Shaping an antibody Fv against a Guyparkeria DUF3024 protein

The binder covered a mixed surface on its target, a DUF3024 domain-containing protein from Guyparkeria: a patch of leucines and prolines flanked by arginines, and an acidic stretch near the C terminus. All structures and binding effects described here came from computational prediction, and none was measured.

Target sequence: MAWNELDRRRAERQVADFVESRRPPVALREQLDIGYRLDGREIELFEFRRSMRGHRIEEDFARLVYVMSRSVWKLYWKPSGARWRRYSPMPEAARLEALLQEIDEDPNACFFG

Starting Fv: VH: QVQLQESGPGLVKPSETLSLTCTVSGFSVSDANVHWVRQAPGKGLEWLGVIYRNGITFYNTPFTSRLTISVDTSKNQFSLKLSSVTAADTAVYYCARLDSGESYHWGQGTLVTVSS VL: EIVLTQSPDFQSVTPKEKVTITCRASQSVSRRLHWYQQKPDQSPKLLIKHASTLQSGIPSRFSGSGSGTDFTLTINSLEAEDAATYYCQQDYSWIYTFGQGTKLEIK

A model of the two together, with the target as the first chain:
Amino acid sequence: MAWNELDRRRAERQVADFVESRRPPVALREQLDIGYRLDGREIELFEFRRSMRGHRIEEDFARLVYVMSRSVWKLYWKPSGARWRRYSPMPEAARLEALLQEIDEDPNACFFG
Amino acid sequence: QVQLQESGPGLVKPSETLSLTCTVSGFSVSDANVHWVRQAPGKGLEWLGVIYRNGITFYNTPFTSRLTISVDTSKNQFSLKLSSVTAADTAVYYCARLDSGESYHWGQGTLVTVSS
Amino acid sequence: EIVLTQSPDFQSVTPKEKVTITCRASQSVSRRLHWYQQKPDQSPKLLIKHASTLQSGIPSRFSGSGSGTDFTLTINSLEAEDAATYYCQQDYSWIYTFGQGTKLEIK
């Protein structure tokens, strides 16, 4: 089991680069954008949107959790109106990049629709 | 069954506003994103924009000043308005669901001619 | 904006021959590249999604491959009904784009 400051920095850089590559054009970002949060060994991806009345709304769509005892990342998704569920097509991987690639491809329309 | 059907005037005068309706069935307008795509005679497909299920719209760059996509939830309909049209806006216009989780669905398309 | 460039623009082909159409993206689209067939006076018809997933009801002579920037649609034994225009399309970006199209005719 290895999770140290270097591992956290590497994970954050990977997810930040992923999010930046998927962000909408600058012109749309006042109305619709995506972001991430890193807290400990958990990463959450979220969509920001502006409601018709102008309120900012954030909705989480992916959660990645590093499990130290097994040295794997786990992937969760949020079905409409539901709580976090295990992403059964690829519930875990040893490398964060593998799960980010699965989210990127989104073959089951679970993350980007 | 998911169905989309475009309707509206087939002829629009230059400088006026092109206005189309997409009537949908088999899904609620609040459950899916709807895209508009056009095709000039003898030319390729051109993506115009989308209205997301949360009501937010996003338009292809050349159309940001002229295009309005909207939804009427009570009628289960989407609308497209394109202002200040020219002959270059003559095309077949499609509304479509392009959701990767299910089969894609296209309307039949409607020809709009911009002419005096 | 992600530009998709197809090759060739046009091809006249003999039945039973293998046809290869390419699509090159101006930047990576991962595997979010889809292929459509469009016959005259019809709406586009999805053949392949996510680079290689053949859609239900599409003949097995159609196949797709690629990832990133370079993609290929293959028709292994061309049939007369395959005369059509073929488009690649990406939905990796928030702005969807289509290739310019490849028209196949039968010799």
């Amino acid at each position: 089991m290895a999770w140290n400051e270097l591992d956290r920095r590497r994970a954050e850089r990977q997810v930040a680069d992923f999010v930046e590559s998927r962000r909408p054009p600058v012109a749309l970002r006042e109305q619709l954008d995506i972001g991430y949060r890193l807290d400990g060994r958990e990463i959450e991806l979220f969509e920001f949107r502006r409601s018709m009345r102008g309120h900012r709304i954030e909705e989480d769509f992916a959660r990645l959790v590093y499990v130290m005892s097994r040295s794997v990342w786990k992937l969760y998704w949020k079905p409409s109106g539901a709580r976090w569920r295990r992403y059964s097509p690829m519930p875990e991987a040893a490398r964060l990049e593998a799960l980010l690639q699965e989210i990127d491809e989104d073959p089951n329309a679970c993350f980007f629709g | 069954q998911v169905q989309l059907q475009e309707s509206g005037p087939g002829l629009v005068k230059p400088s006026e506003t092109l206005s189309l309706t997409c009537t949908v069935s088999g899904f609620s307008v609040s459950d899916a994103n709807v895209h508009w795509v056009r095709q000039a005679p003898g030319k390729g497909l051109e993506w115009l924009g989308v209205i997301y299920r949360n009501g937010i719209t996003f338009y292809n760059t050349p159309f940001t000043s002229r295009l309005t996509i909207s939804v009427d939830t009570s009628k289960n309909q989407f609308s497209l308005k394109l202002s200040s049209v020219t002959a270059a806006d003559t095309a077949v216009y499609y509304c479509a669901r392009l959701d990767s989780g299910e089969s894609y669905h296209w309307g039949q398309g409607t020809l709009v001619t911009v002419s005096s | 904006e992600i530009v998709l460039t197809q090759s060739p623009d046009f091809q006249s082909v003999t039945p039973k021959e293998k046809v290869t159409i390419t699509c090159r993206a101006s930047q990576s689209v991962s595997r979010r590249l889809h292929w459509y067939q469009q016959k005259p006076d019809q709406s586009p018809k999805l053949l392949i999604k996510h680079a290689s997933t053949l859609q239900s009801g599409i003949p097995s002579r159609f196949s797709g491959s690629g990832s990133g920037t370079d993609f290929t649609l293959t028709i292994n034994s061309l049939e007369a009904e395959d005369a059509a225009t073929y488009y690649c399309q990406q939905d990796y970006s928030w702005i969807y784009t289509f290739g310019q199209g490849t028209k196949l005719e039968i010799k």

Numbering runs sequentially along each chain, without an antibody numbering scheme. Binder residues carry the label VH or VL, and unlabelled residues belong to the target.

At the start, CDR-H2 lay against Pro25, Leu28, Gln31, Leu32 and Arg49. CDR-L3 shared that patch and reached Arg22 and Asp104, while CDR-L1, CDR-L2 and CDR-H3 faced the region from Asp104 to Gly113. Each trial edited the best design so far, called the incumbent, and was compared with it.

1. The first trial changed VH Tyr52 to Val, VH Asn54 to Trp and VL Arg31 to Lys. The original residues had touched Leu32, Arg49 and Glu105, respectively. Together, the edits were expected to hurt greatly, and the starting design stayed. The variant could not be placed reliably on the target. Weaker packing against Leu32 was one possible cause, but no single edit could be blamed.

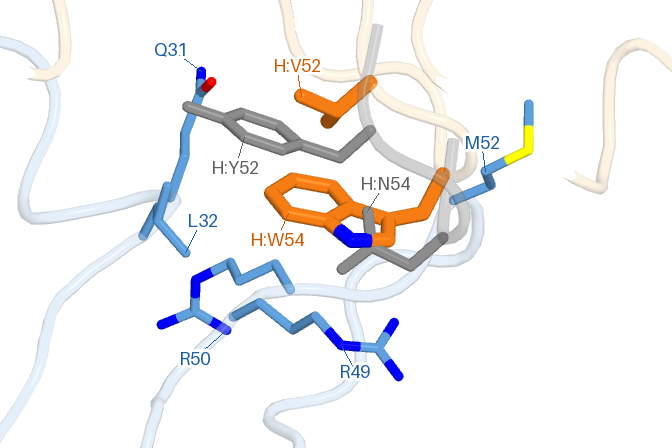
VH Asn54 to Trp and VH Tyr52 to Val, with old side chains gray, new ones orange, and target residues including Leu32 and Arg49 blue. The close-ups each come from a single predicted structure, whose polar contacts are dashed; the text counts only contacts that most of the models share.

2. VH Asn54, which rested against Arg49, was changed to His. This edit was expected to help greatly, and the variant became the incumbent. The histidine kept Arg49 and also reached Leu32, while VL Trp94 gained contact with Leu28. A flat, partly polar ring probably suited this boundary between a leucine and an arginine.

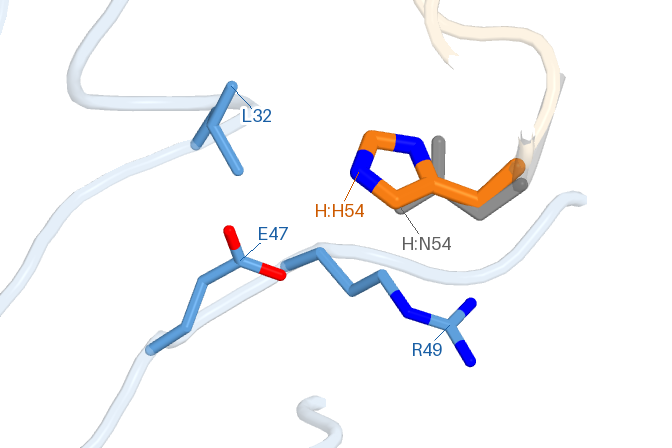
VH Asn54 to His, with target Leu32, Glu47 and Arg49.

3. VH Ala32 to Ser and VH Leu98 to Phe, at positions without steady target contact, accompanied VL Trp94 to Tyr. The tryptophan had hydrogen-bonded to the Arg22 backbone and touched Arg23, Pro24, Pro25, Leu28 and Leu32. The set was expected to hurt and was dropped. Tyrosine retained only Pro24, Leu28 and Leu32. Reduced coverage may have mattered in this setting, although the VH edits could also have disturbed their loops.

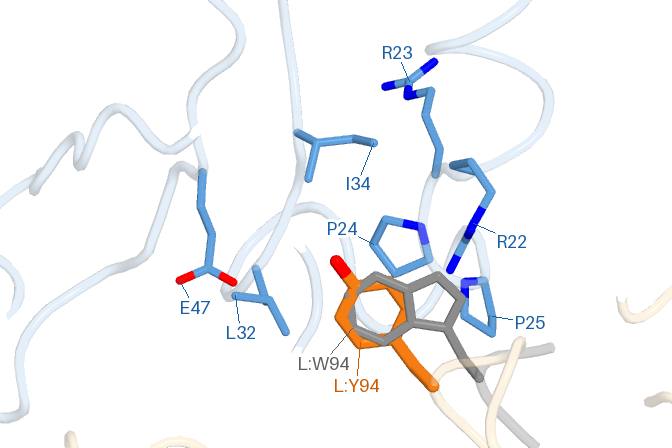
VL Trp94 to Tyr, with target residues including Arg22, Pro24, Pro25 and Leu32.

4. This trial combined VH His54 to Trp, VH Ser100 to Tyr and VL Ser30 to Lys. The histidine had contacted Leu32 and Arg49; the VH serine had grazed Asp106, Ala109 and Gly113, and the VL serine Asp104 and Glu105. The combination was expected to hurt badly. Yet tryptophan added Glu47 and lysine formed a salt bridge with Asp104, while tyrosine only brushed Pro107. These contacts did not explain so large a loss.

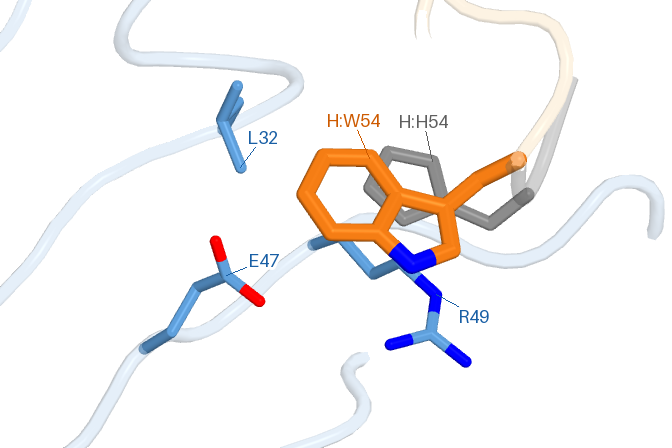
VH His54 to Trp, with target Leu32, Glu47 and Arg49.

5. VH Ile56 to Tyr, VH Gly101 to Val and VL Trp94 to Leu came next. The isoleucine had touched Gln31, the glycine had skimmed Asn108 and Ala109, and the tryptophan had covered the proline and leucine patch. These edits were expected to hurt severely. No dependable binding arrangement emerged, so loss of the aromatic ring at VL position 94 remained only a candidate explanation.

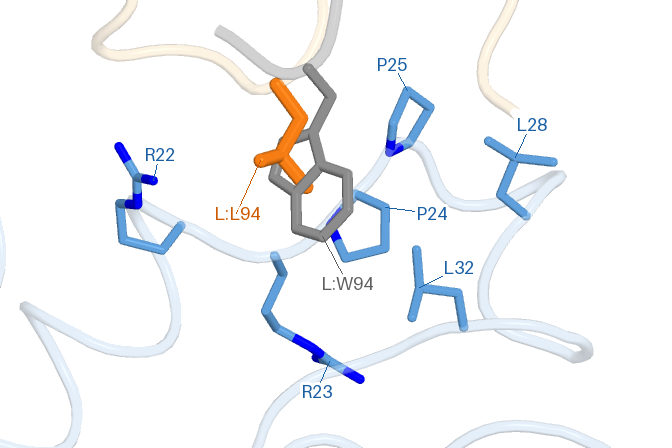
VL Trp94 to Leu, with target residues including Pro24, Pro25, Leu28 and Leu32.

6. VH Ile56, lying against Gln31, was changed to Thr alone. The edit was expected to hurt, so isoleucine stayed. Threonine hardly reached Gln31, and a new salt bridge between VH Arg53 and Glu59 did not make up the difference. With its neighbours unchanged, the smaller, more polar residue probably gave up useful packing.

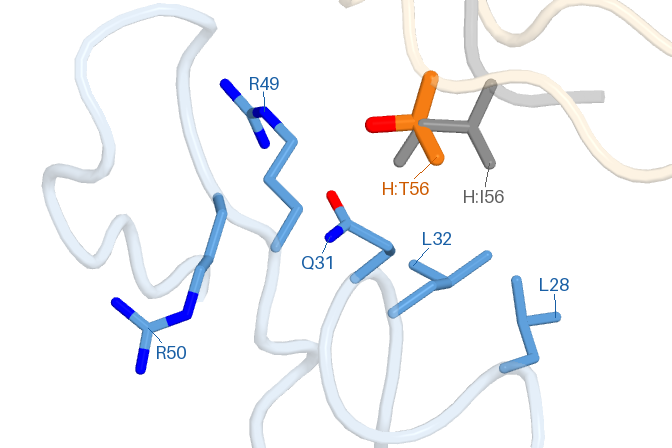
VH Ile56 to Thr, with target residues including Gln31, Leu32 and Arg49.

7. VH Gly101 to Tyr put a ring where there had been only faint contact with Asn108 and Ala109. It was expected to hurt. The tyrosine did settle against Ala109 and Gly113, so the cost may have lain within CDR-H3, since glycine permits backbone shapes that other residues adopt poorly.

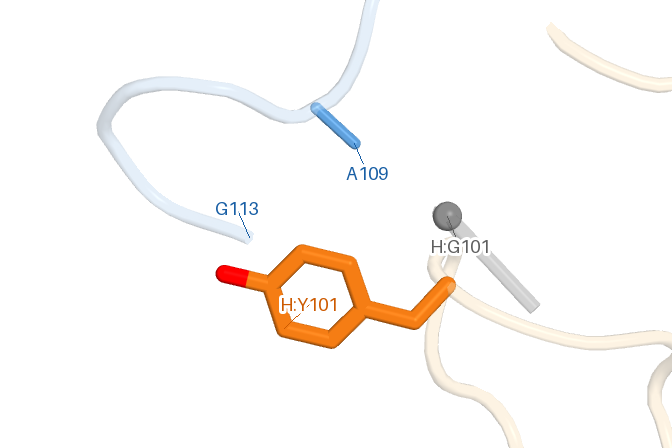
VH Gly101 to Tyr, with target Ala109 and Gly113 and the old binder overlaid on the new pose.

8. VH His54, in contact with Leu32 and Arg49, was changed to Tyr. This was expected to make little difference, and histidine was retained. Tyrosine met the same partners, suggesting that a ring of moderate size mattered more than the particular chemistry of histidine.

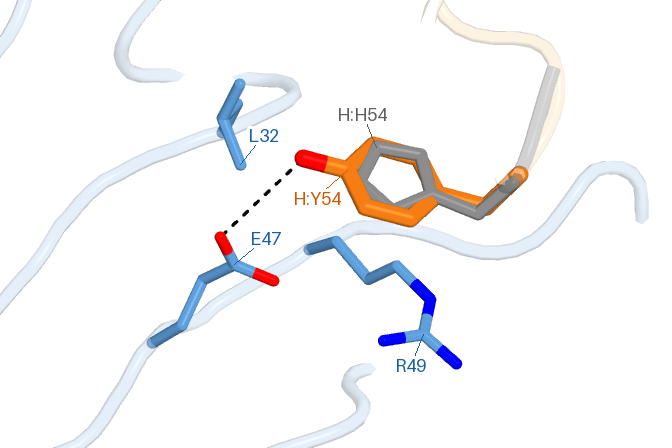
VH His54 to Tyr, with target Leu32, Glu47 and Arg49.

9. VL Ser30 to His replaced a residue that lightly touched Asp104 and Glu105. The change was expected to hurt. Histidine found no lasting partner, and VL Tyr92 lost both its packing and its hydrogen bond with Asp104. That loss may have outweighed new hydrogen bonds from VL Arg32 and VL His50 to the target backbone.

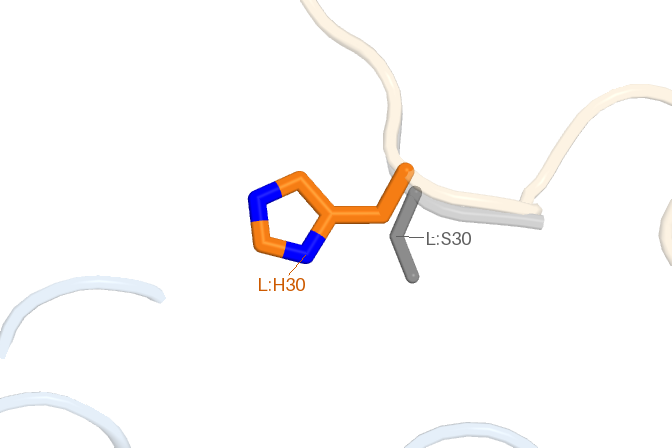
VL Ser30 to His, with the old binder overlaid on the new pose and no target residue near enough to draw.

10. VL Ser30, still at the fringe of Asp104 and Glu105, was changed to Phe. The edit was expected neither to help nor to hurt appreciably, and serine remained. The ring lay against Gln101, Asp104 and Glu105, but VL His50 lost Pro107. Gains and losses plausibly cancelled.

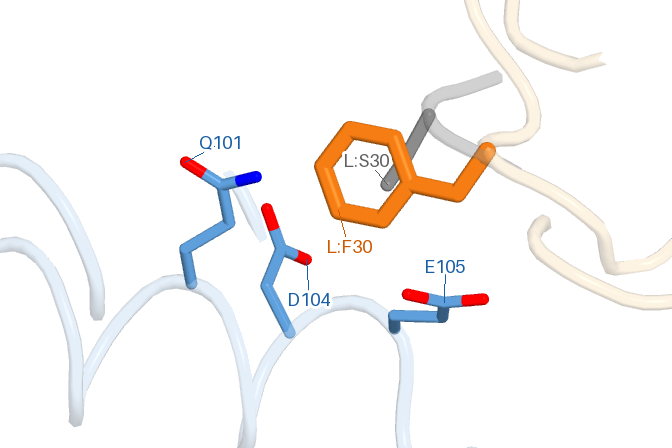
VL Ser30 to Phe, with target Gln101, Asp104 and Glu105.

11. VH Thr57 to Val joined VL Arg31 to Tyr and VL Tyr92 to Lys. The threonine had grazed Leu28, the arginine had touched Glu105, and the tyrosine had contacted Arg22 and hydrogen-bonded to Asp104. Little net change was expected, and the incumbent stood. Lysine gave up those partners and merely brushed Ser21, but VL Tyr31 now hydrogen-bonded to Asp104, and VH Arg53 formed a salt bridge with Glu47. One loop may have compensated for another.

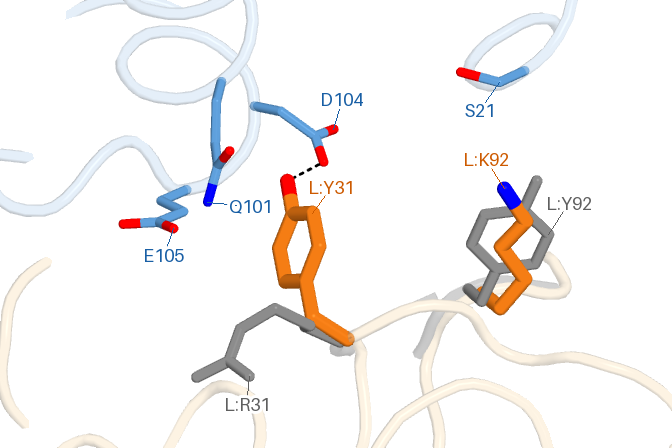
VL Arg31 to Tyr and VL Tyr92 to Lys, with target Ser21, Gln101, Asp104 and Glu105 and the old binder overlaid on the new pose.

12. VH Ser100, in marginal contact with Asp106, Ala109 and Gly113, was changed to Ile. Predicted binding stayed about the same, so the edit was not kept. Isoleucine made no steady contact, which suggested that this side chain contributed little to the incumbent.

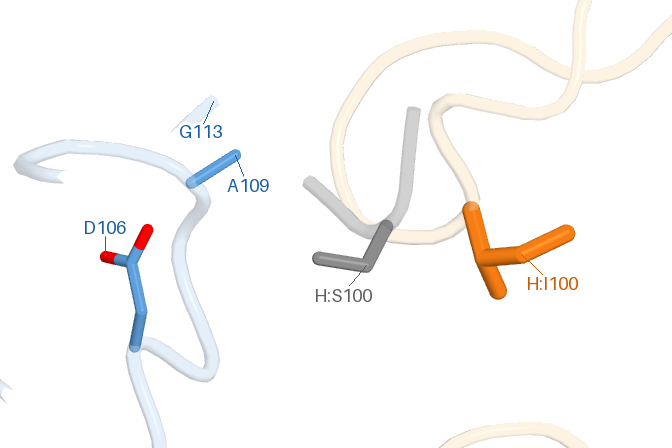
VH Ser100 to Ile, with target Asp106, Ala109 and Gly113.

13. The edits were VH His54 to Gln, VL Ser30 to Arg and VL Tyr92 to Lys. Histidine had touched Leu32 and Arg49, serine had skimmed Asp104 and Glu105, and tyrosine had spanned Arg22 and Asp104. Together they were expected to hurt. The binder shifted: glutamine hydrogen-bonded to Glu47 but lost Leu32, arginine formed a salt bridge with Asp104, and lysine only grazed Ser21. The new polar contacts perhaps could not replace the lost ring packing.

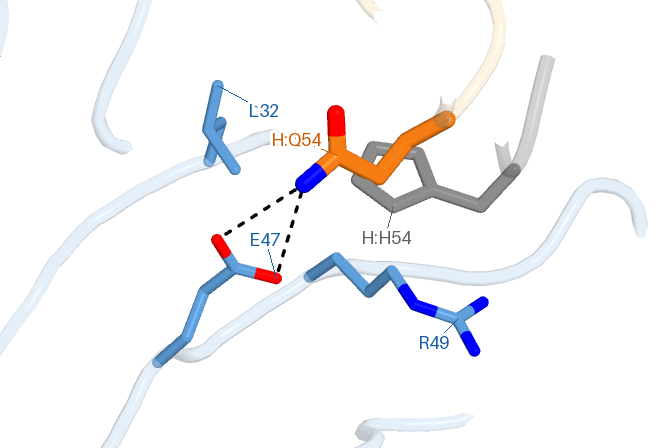
VH His54 to Gln, with target Leu32, Glu47 and Arg49.

14. VH Ile56 to Leu altered the branching of the side chain beside Gln31. This edit was expected to hurt. Leucine reached Leu28 and Leu32 as well as Gln31, but VL Trp94 lost Leu28. The two binder residues may have competed for one patch, making their joint fit more important than hydrophobicity alone.

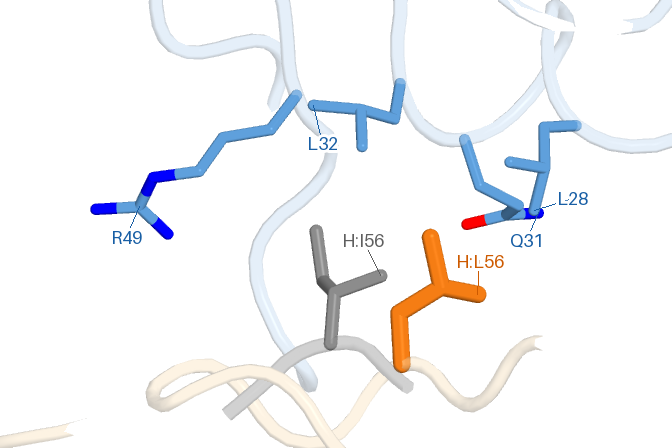
VH Ile56 to Leu, with target Leu28, Gln31, Leu32 and Arg49.

15. VL Ser30 to His, VL Arg31 to Asn and VL His50 to Arg were made together. The serine had brushed Asp104 and Glu105, the arginine had touched Glu105, and the histidine Pro107. The set was expected to hurt greatly. VL His30 hydrogen-bonded to Asp104 and VL Arg50 to the Pro107 backbone, while VL Asn31 scarcely reached the target. Reduced packing at VL position 31 may have contributed, but the contacts left the size of the loss unexplained.

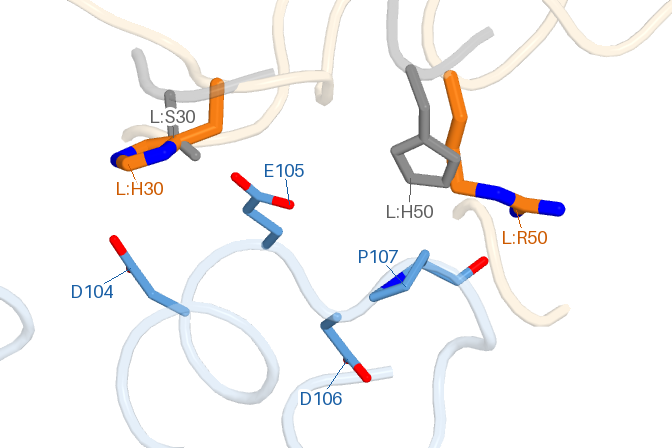
VL His50 to Arg and VL Ser30 to His, with target Asp104, Glu105, Asp106 and Pro107.

16. VH Ile56 to Thr, VH Phe58 to Leu and VL Trp94 to Tyr were combined. Isoleucine had touched Gln31, phenylalanine Pro25 and Leu28, and tryptophan the Arg22 backbone and the proline and leucine patch. The combination was expected to help and became the incumbent. The binder shifted, bringing VH Thr56 against Leu32 and Arg49, VH Leu58 against Leu28 and Leu32, and VL Tyr94 against Pro24 and Leu32. VH His54 gained a hydrogen bond to Arg49, and VL Ile95 reached Leu28. Because the threonine alone had been unfavorable, the smaller side chains probably allowed a new fit jointly.

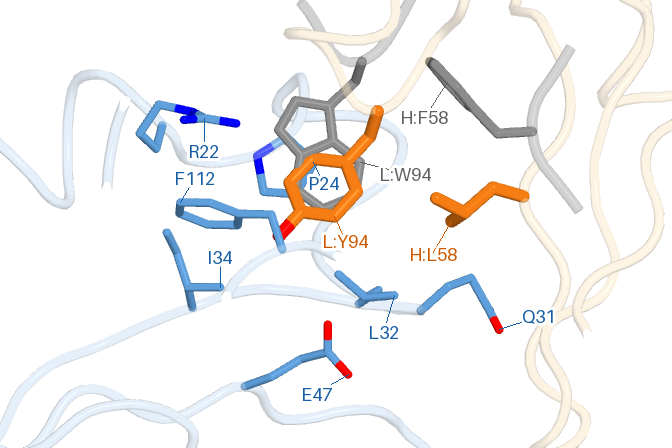
VL Trp94 to Tyr and VH Phe58 to Leu, with target residues including Arg22, Pro24, Gln31 and Leu32.

The best design overall came from trial 16 and carried VH Asn54 to His, VH Ile56 to Thr, VH Phe58 to Leu and VL Trp94 to Tyr. Relative to the start, these edits were expected to help greatly, although confidence in the modelled interface was only moderate.

Final Fv: VH: QVQLQESGPGLVKPSETLSLTCTVSGFSVSDANVHWVRQAPGKGLEWLGVIYRHGTTLYNTPFTSRLTISVDTSKNQFSLKLSSVTAADTAVYYCARLDSGESYHWGQGTLVTVSS VL: EIVLTQSPDFQSVTPKEKVTITCRASQSVSRRLHWYQQKPDQSPKLLIKHASTLQSGIPSRFSGSGSGTDFTLTINSLEAEDAATYYCQQDYSYIYTFGQGTKLEIK

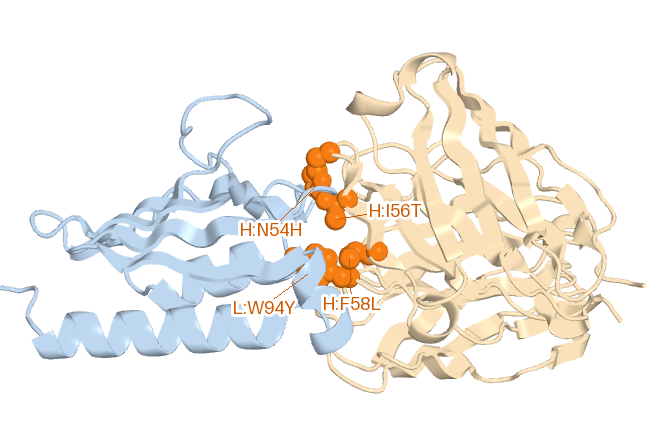
The final complex, with the target pale blue, the binder pale orange and side chains that differ from the start as orange spheres.

The predictions favored a binder centred on Leu32 and its neighbours. The clearest preference was for a moderate ring, His or Tyr, at VH position 54 beside Arg49. Around it, they favored aromatic VH Tyr52 and VL Tyr94, small VH Thr56, and aliphatic VH Leu58 and VL Ile95 over the leucines and prolines, with the trial 16 edits taken as a set.

On the acidic side, the favored design held Asp104 through VL Tyr92, paired VL Arg31 with Glu105, and hydrogen-bonded to the target backbone through VL Arg32 and VH Ser100. Larger residues at VL position 30 or VH position 100 brought no predicted gain. The predictions argued against Tyr at VH position 101, His at VL position 30, and Thr or Leu alone at VH position 56. Trp at VH position 54 appeared only in strongly unfavorable combinations, so it remained suspect without having been isolated.